# Nanobody variants against a bacterial CopZ zinc binding domain-containing protein

Target, a bacterial CopZ zinc binding domain-containing protein: MNGEADMRNETMFKTCPMCAMNWGTRVDFLHDRTLKLNGYQADFDDLDSGLFLFTHTVDGCCTTMAIRVRDFIDLYSGDKFEQRKTGTEECPGYCLHRDRLEPCGARCECAFVREIIQIILNFPKIPA

Starting nanobody, numbered sequentially along the chain: EVQLVESGGGLVQPGGSLRLSCAASGFTINEPYNIGWVRRAPGKGEELVAGISAQYGFTSYADSVKGRFTISADISKNTAYLQMNSLRVEDTAVYYCAHIVYMFSGGGRDYYYWGQGTLVTVSS

The predicted pose of the binder on its target:
């Protein structure tokens, strides 16, 4: 029995600061069709500290909130690159604009984050 | 390059009305941001008065202003508005337009950009 202790134990992933909705696990968070990934704010000094911007699209909340890239780092296990391509001809510039979620083909330090964005956008959702 | 420019403040008697405007440039107000009005009065910290997610049309208000203030957005003009009715002396403050980002799990909120502020004075 995993009764009344479940909302505040070590398996608690995130809580909405506006409406107090709880997601016990990252999978619960990613399955929730009311959470819409709408943006990414890069932190070029520490890519893991970058922000994913989710809107909680339920009555009584409807607020865009941030969560750090580091909470999703392990969703992607492919190639990572060390060279900064931002500002070069190879870079399409998506990481400079919060609302651009397109995949990026550049062999860039940011490429793994662009892959994580696609994984999140395509994550299966629980039907309403 | 992102700018927020407030206008519409002034002196008004209790019970009066004012409409504040926040013209945005360098970004589109229907991007995944919250735009809001924060006020700062002497002896009080910052208070988030009203917020809007223009992309989804969702609004929120501080309890102190519910029923009296209305936030709205005109995406075609890239402008947010705060209609303030039934003004009270305690509404006297500098009102700032801001980007508002909240963190999940008890993080603070970040204001990315503030306008210059517009003074609202409510007095007899």
């Amino acid at each position: 029995m995993n009764g009344e202790a479940d909302m505040r134990n070590e398996t608690m992933f995130k809580t909405c600061p506006m409406c107090a909705m709880n997601w016990g696990t990252r999978v619960d968070f990613l399955h929730d069709r009311t959470l819409k990934l709408n943006g990414y704010q890069a932190d070029f000094d520490d890519l893991d500290s970058g922000l994913f911007l989710f809107t909680h699209t339920v009555d009584g909340c409807c607020t865009t909130m941030a969560i750090r890239v580091r909470d999703f780092i392990d969703l992607y296990s492919g190639d990572k690159f060390e060279q900064r391509k931002t500002g070069t001809e190879e870079c399409p510039g998506y990481c400079l604009h919060r609302d651009r979620l397109e995949p990026c083909g550049a062999r860039c330090e940011c490429a793994f984050v662009r892959e994580i964005i696609q994984i999140i956008l395509n994550f299966p959702k629980i039907p309403a | 390059e992102v700018q927020l420019v407030e206008s519409g403040g002034g002196l008004v008697q209790p019970g009066g009305s004012l409409r504040l405007s926040c013209a945005a440039s360098g970004f589109t107000i229907n991007e995944p941001y919250n735009i809001g009005w924060v006020r700062r009065a002497p002896g009080k910290g910052e208070e988030l008065v009203a917020g809007i997610s223009a992309q989804y049309g969702f609004t929120s208000y501080a309890d102190s202003v519910k029923g009296r203030f209305t936030i709205s957005a005109d995406i075609s003009k890239n402008t947010a508005y705060l209609q303030m009715n039934s003004l009270r002396v305690e509404d006297t403050a500098v009102y700032y337009c801001a980007h508002i980002v909240y963190m999940f799990s008890g993080g603070g909120r970040d204001y990315y950009y503030w306008g210059q502020g517009t003074l609202v004075t409510v007095s007899s």

All structures and effects on binding were predicted computationally, and none was measured.

## P32K

Pro32, in the binder's CDR1, rested against target Asn38 and was changed to lysine. Predicted binding was reduced relative to the starting design, and the mutant could not be placed reliably on the target. A positive charge may be unwelcome in this loop, which lay beside target Arg98.

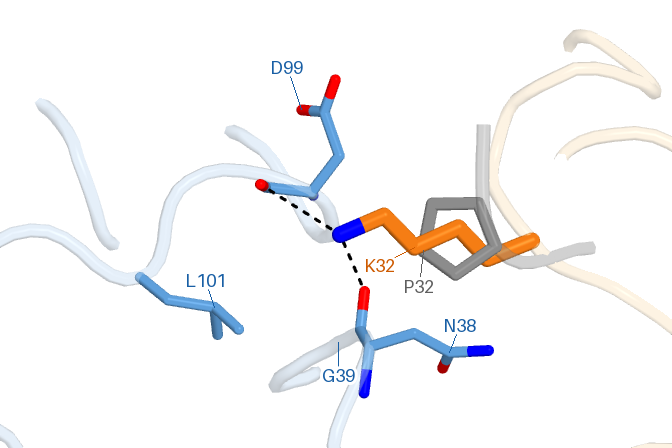
P32K, with the old side chain in gray, the new one in orange, and target Asn38, Gly39, Asp99 and Leu101 in blue. Here and below, any dashes link polar atoms that lie close in one sampled model; some don't hold up in repeat predictions, and the text doesn't count them.

## V101Y

Tyrosine replaced CDR3 Val101, which only grazed target Leu53 and Ala66. The modelled interface deteriorated. No dependable binding arrangement emerged, possibly because the space around the valine could not hold an aromatic ring.

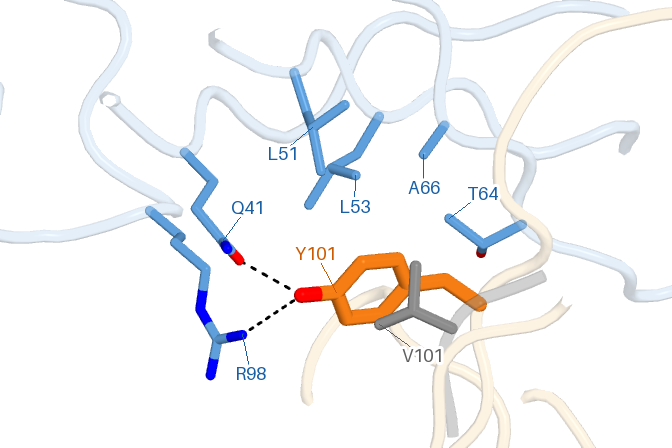
V101Y with target Gln41, Leu51, Leu53, Thr64, Ala66 and Arg98.

## E31F

Glu31 in CDR1, which sat near the similarly charged target Asp99, became phenylalanine. The change was expected to hurt, and the binder's position became uncertain. Any relief of repulsion was perhaps outweighed by placing a hydrophobic ring beside charged target residues.

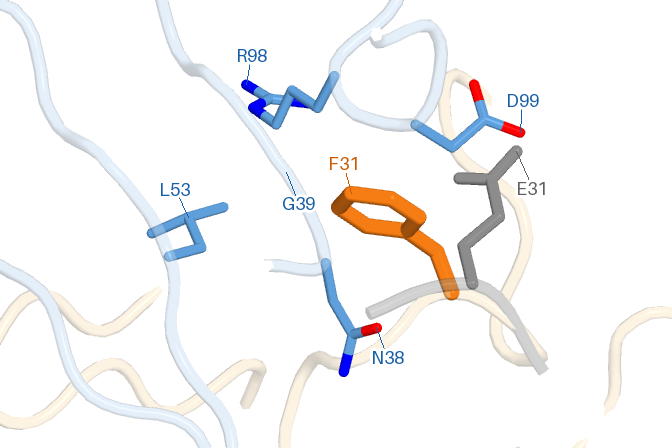
E31F with target Asn38, Gly39, Leu53, Arg98 and Asp99.

## F58G

Phe58 in CDR2 leaned on target Cys62 and was changed to glycine. Predicted affinity increased greatly, and this mutant became the best design so far. Gly58 formed a backbone-to-backbone hydrogen bond with Cys62, suggesting that the ring had held the two main chains apart.

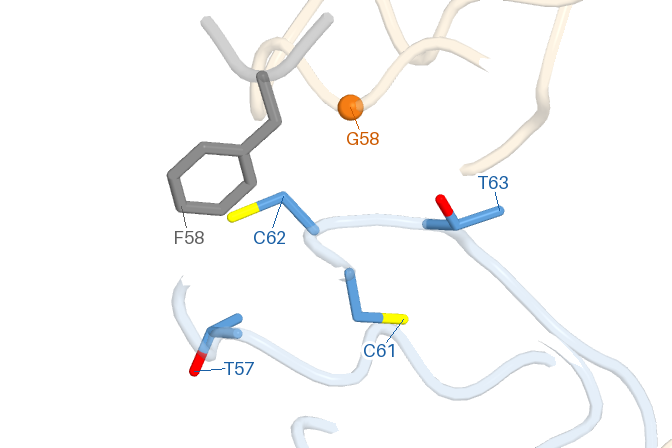
F58G with target Thr57, Cys61, Cys62 and Thr63.

## N34S

With F58G carried forward, serine replaced CDR1 Asn34, whose side chain hydrogen-bonded to the backbone of target Thr64. The mutant was expected to be a much weaker binder and had no well-defined placement. Serine is shorter than asparagine and probably could not reach the same partner from the same position.

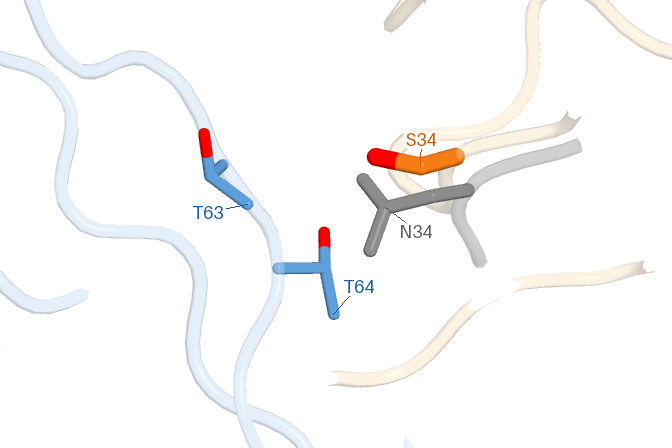
N34S with target Thr63 and Thr64.

## F104A

Alanine replaced CDR3 Phe104, which nestled among target Lys14, Trp23, Phe29, Leu35, Phe54, Met65, Ala66 and Ile67 and shared a backbone hydrogen bond with Ala66. Predicted affinity decreased.

Ala104 kept that bond and still touched Lys14, Met65 and Ile67, but no longer reached the aromatic residues or Leu35. Binder Tyr102 exchanged contact with target Thr63 for Pro17, and the bond from Gly58 to target Cys62 disappeared. Leaving a largely hydrophobic pocket unfilled was the likely cost.

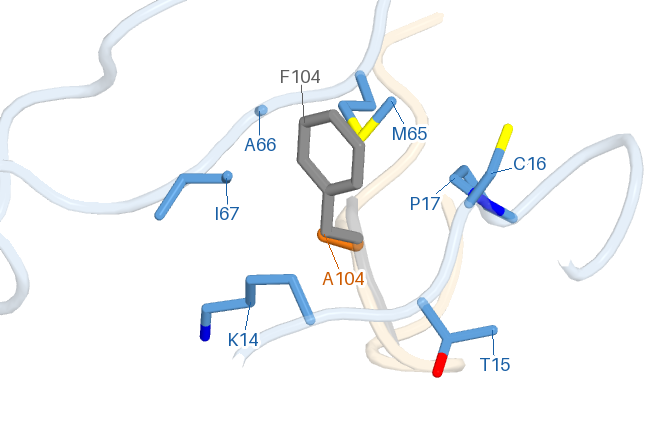
F104A with target Lys14, Thr15, Cys16, Pro17, Met65, Ala66 and Ile67.

## N34T+F104L

This mutant put threonine at binder Asn34, the partner of the target Thr64 backbone, and leucine at the pocket-filling Phe104. Together, the changes were expected to hurt.

The binder shifted, with Thr34 hydrogen-bonding to target Cys62 and Thr64. Leu104 touched target Lys14, Pro17, Met65 and Ile67 but missed the pocket's aromatic residues. Binder Glu31 gained a salt bridge to target Arg98, while Gly58 lost its backbone bond. Incomplete pocket filling may have contributed, although the two changes could not be separated.

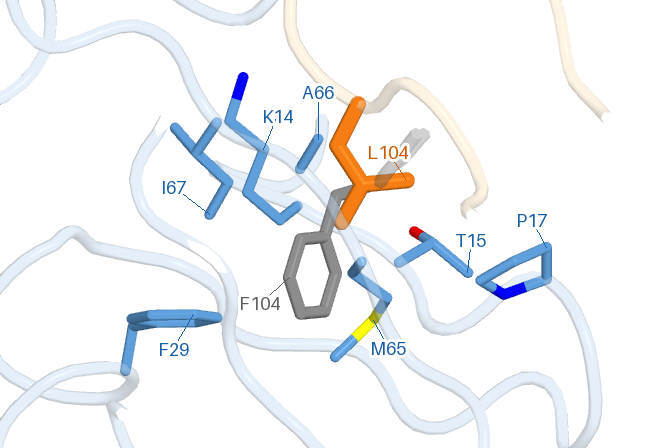
F104L with target Lys14, Thr15, Pro17, Phe29, Met65, Ala66 and Ile67.

## Y33E

Tyr33 in CDR1 lay against target Arg98 and was changed to glutamate. Predicted binding was essentially unchanged, and the change was not kept.

Glu33 preserved the contact with Arg98, and both it and binder Glu31 formed salt bridges to that residue. Binder Tyr56 traded target Thr57 for Asn38, and Tyr112 lost a hydrogen bond to target Gln41. The new charge pairs may have just offset these losses and the cost of stripping water from charged groups.

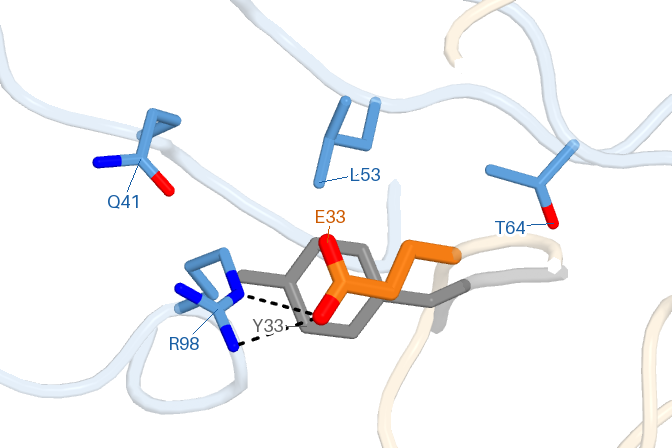
Y33E with target Gln41, Leu53, Thr64 and Arg98.

## Y33T+M103D

Threonine replaced binder Tyr33, beside target Arg98, and aspartate replaced CDR3 Met103, which contacted target Leu51, Ala66 and Arg68. The modelled interface deteriorated sharply, leaving no trustworthy set of contacts. Either a shorter side chain at 33 or a charge against the nonpolar Leu51 and Ala66 could have been responsible.

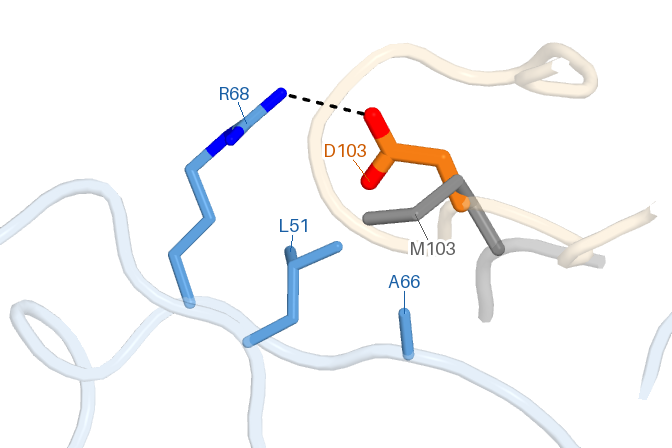
M103D, from Y33T+M103D, with target Leu51, Ala66 and Arg68.

## S105W

Ser105 in CDR3, which hydrogen-bonded to the backbone of target Thr15 through both its main chain and its hydroxyl, became tryptophan. Predicted binding was greatly reduced.

The binder moved, and Trp105 found no consistent partner. Binder Tyr102 lost contact with target Met18, as did Tyr112 with target Gln41. The broad, rigid indole probably could not be accommodated while the backbones stayed paired.

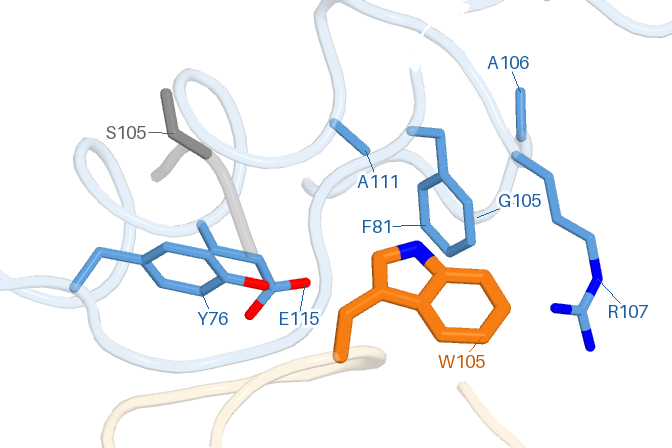
S105W, with the old binder laid onto the new pose, and target residues including Tyr76, Phe81, Arg107 and Glu115.

## M103D

Aspartate was next introduced alone at binder Met103, which lay across target Leu51, Ala66 and Arg68. Predicted affinity decreased steeply, and the complex could not be modelled with confidence.

This change was therefore sufficient for a large loss without Y33T. Although Arg68 offered an opposite charge, the site appeared to need the length and nonpolar surface of methionine.

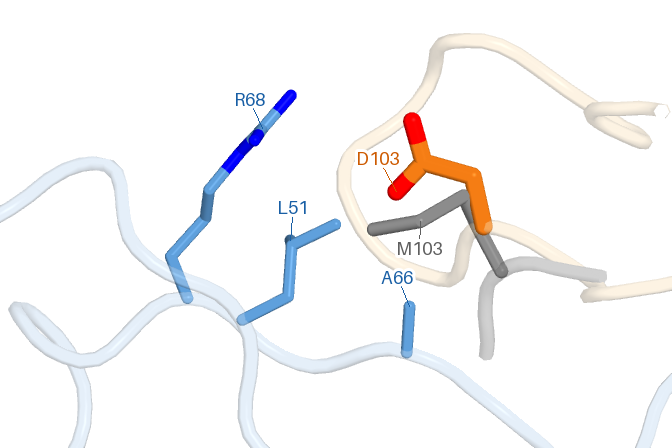
M103D with target Leu51, Ala66 and Arg68.

## Y33S

Binder Tyr33, in contact with target Arg98, was shortened to serine. A much weaker binder was expected.

Ser33 only brushed target Thr64. Neighbouring Pro32 and Asn34 picked up contacts, but binder Tyr56 and Gly58 both lost theirs with target Cys62. Since glutamate had been tolerated, position 33 seemed to need enough reach to engage Arg98, though not necessarily a ring.

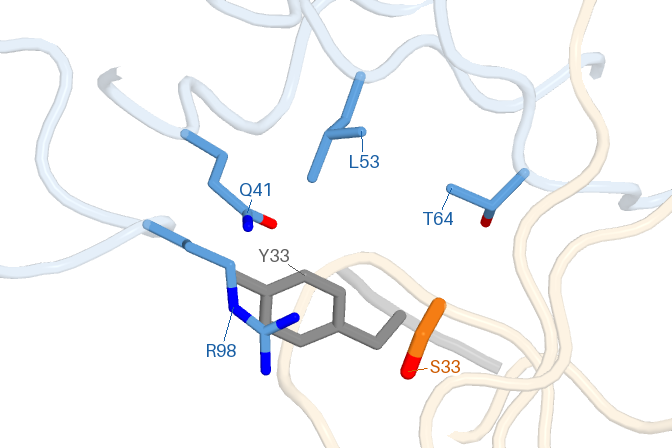
Y33S with target Gln41, Leu53, Thr64 and Arg98.

## E31D

Binder Glu31, which touched the like-charged target Asp99, was changed to aspartate. The modelled interface improved, making E31D+F58G the best design so far.

Asp31 formed a salt bridge with target Arg98 and no longer pressed against Asp99. Binder Pro32 left Asp99, met target Leu53 and made a backbone hydrogen bond to target Thr64. Binder Tyr33 took over from Tyr112 in hydrogen-bonding to target Gln41. The shorter acid probably exchanged repulsion for attraction and let CDR1 settle.

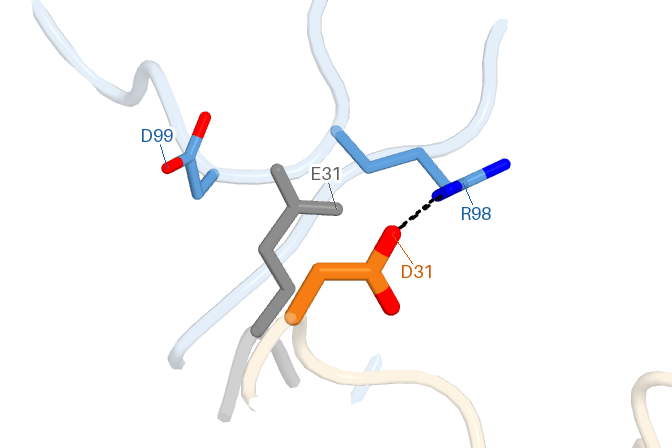
E31D with target Arg98 and Asp99.

## P32L+S105R

In the E31D+F58G design, Pro32 touched target Asn38, Gly39, Leu53 and Arg98 and hydrogen-bonded to Thr64, while binder Ser105 bonded to target Thr15. They became leucine and arginine, respectively. Predicted affinity increased, and both changes joined the best design so far.

Leu32 contacted target Asn38, Leu53, Arg98 and Asp99, without the Thr64 bond. Arg105 retained the backbone pairing with Thr15 and lay along target Thr15 and Pro17. New backbone hydrogen bonds linked binder Asp31 to target Arg98 and binder Gly106 to target Lys14. Leucine may have filled its site better, and flexible arginine apparently fitted where tryptophan had not, but neither change could be credited alone.

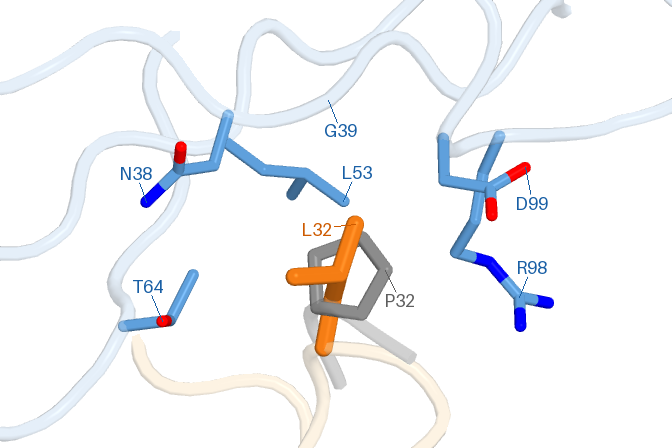
P32L with target Asn38, Gly39, Leu53, Thr64, Arg98 and Asp99.

## L32V+Y56F

Valine replaced binder Leu32, set among target Asn38, Leu53, Arg98 and Asp99. Phenylalanine replaced CDR2 Tyr56, which hydrogen-bonded to target Asn38 and rested on Thr55. The pair was expected to hurt considerably.

Val32 made only glancing contact with Arg98, and Phe56 touched target Thr55 and Cys62 but lacked the hydroxyl for Asn38. The binder's Asp31 salt bridge and the bond from Tyr33 to target Gln41 also vanished. Both changes removed interactions, so either may have driven the loss.

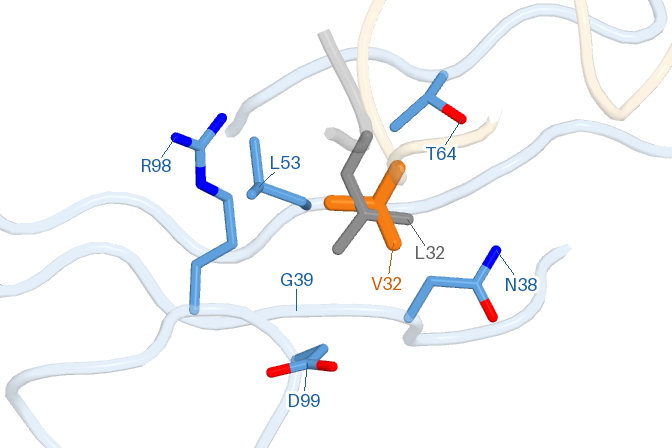
L32V with target Asn38, Gly39, Leu53, Thr64, Arg98 and Asp99.

## Y56H+G57Q

In CDR2, Tyr56, the partner of target Asn38 and Thr55, became histidine, and Gly57, which skimmed target Cys62, became glutamine. Predicted binding was markedly reduced.

His56 contacted Thr55 and Cys62 without bonding to Asn38, and Gln57 made no lasting contact. Loss of the Asn38 bond, shared with the preceding mutant, was one plausible cause. Removing glycine may also have strained the loop.

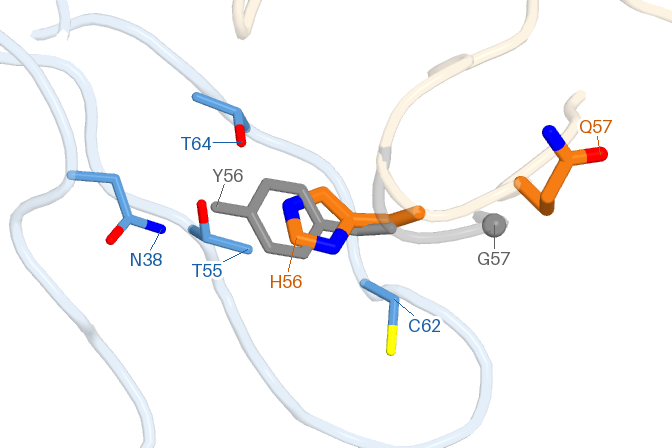
Y56H+G57Q with target Asn38, Thr55, Cys62 and Thr64.

## M103N

Binder Met103, still against target Leu51, Ala66 and Arg68, was changed to asparagine. The modelled interface deteriorated severely, and no reliable docking remained. Because asparagine is neutral, the similar result with aspartate probably reflected more than charge: both side chains are short and polar.

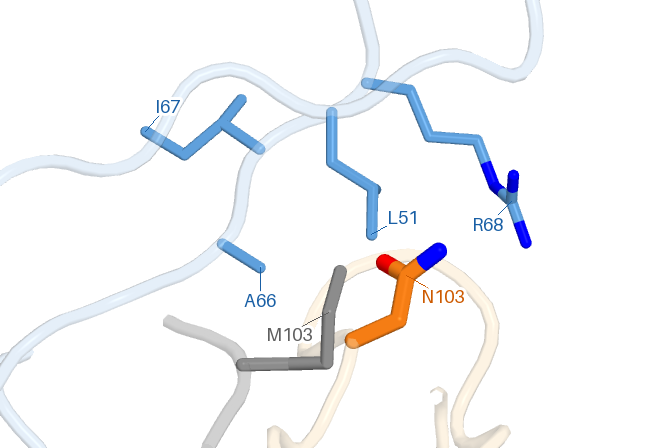
M103N with target Leu51, Ala66, Ile67 and Arg68.

## G58M

Methionine replaced binder Gly58, whose backbone was paired with that of target Cys62. The mutant was expected to be a far weaker binder, and its placement was unresolved. Like the original phenylalanine, methionine may have obstructed the close approach of the main chains.

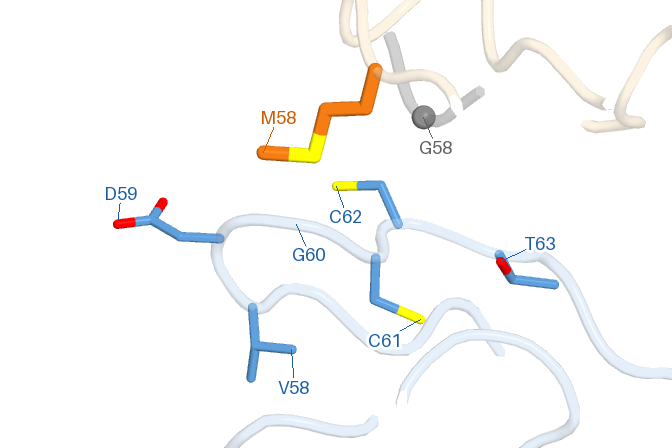
G58M with target Val58, Asp59, Gly60, Cys61, Cys62 and Thr63.

## E31D+P32L+F58G+S105R

The highest-ranked design carried these four changes. Its interface was modelled with confidence, and its predicted binding was greatly improved over the starting design.

Final sequence: EVQLVESGGGLVQPGGSLRLSCAASGFTINDLYNIGWVRRAPGKGEELVAGISAQYGGTSYADSVKGRFTISADISKNTAYLQMNSLRVEDTAVYYCAHIVYMFRGGGRDYYYWGQGTLVTVSS

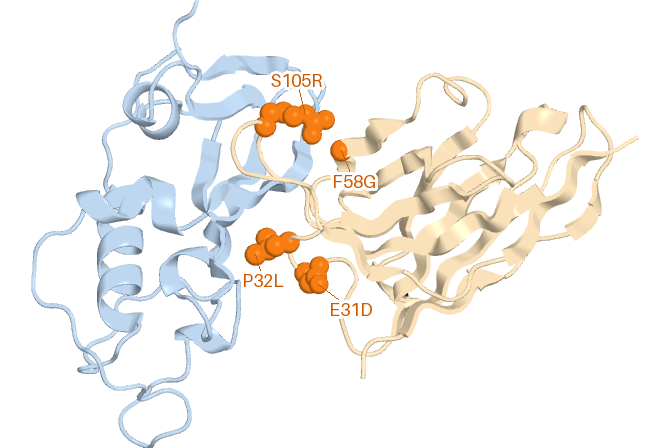
The whole complex, with the target in pale blue, the binder in pale orange and the side chains changed in E31D+P32L+F58G+S105R as orange spheres.

The predictions favored a binder that paired its backbone with the target's and supported that pairing with hydrophobic side chains. In CDR3, Tyr102 and Phe104 bonded to the main chain of target Ala66, and residue 105 to that of target Thr15. Phenylalanine at 104 reached the aromatic pocket, while long, nonpolar methionine at 103 covered target Leu51 and Ala66. Position 105 accepted serine or flexible arginine.

In CDR2, the predictions favored glycine at 58, which gave the largest gain and bonded to target Cys62. Tyrosine at 56 supplied a hydrogen bond to target Asn38, although it was never changed alone. In CDR1, they favored aspartate at 31 for target Arg98, a side chain at 33 long enough to reach the same arginine, and asparagine at 34 for the target Thr64 backbone. Leucine at 32 was favored in combination with Arg105.

The predictions argued against bulk at binder position 58, aromatic rings at 31, 101 and 105, lysine at 32, serine at 33 or 34, short polar residues at 103, and a side chain at 104 too small to fill the pocket.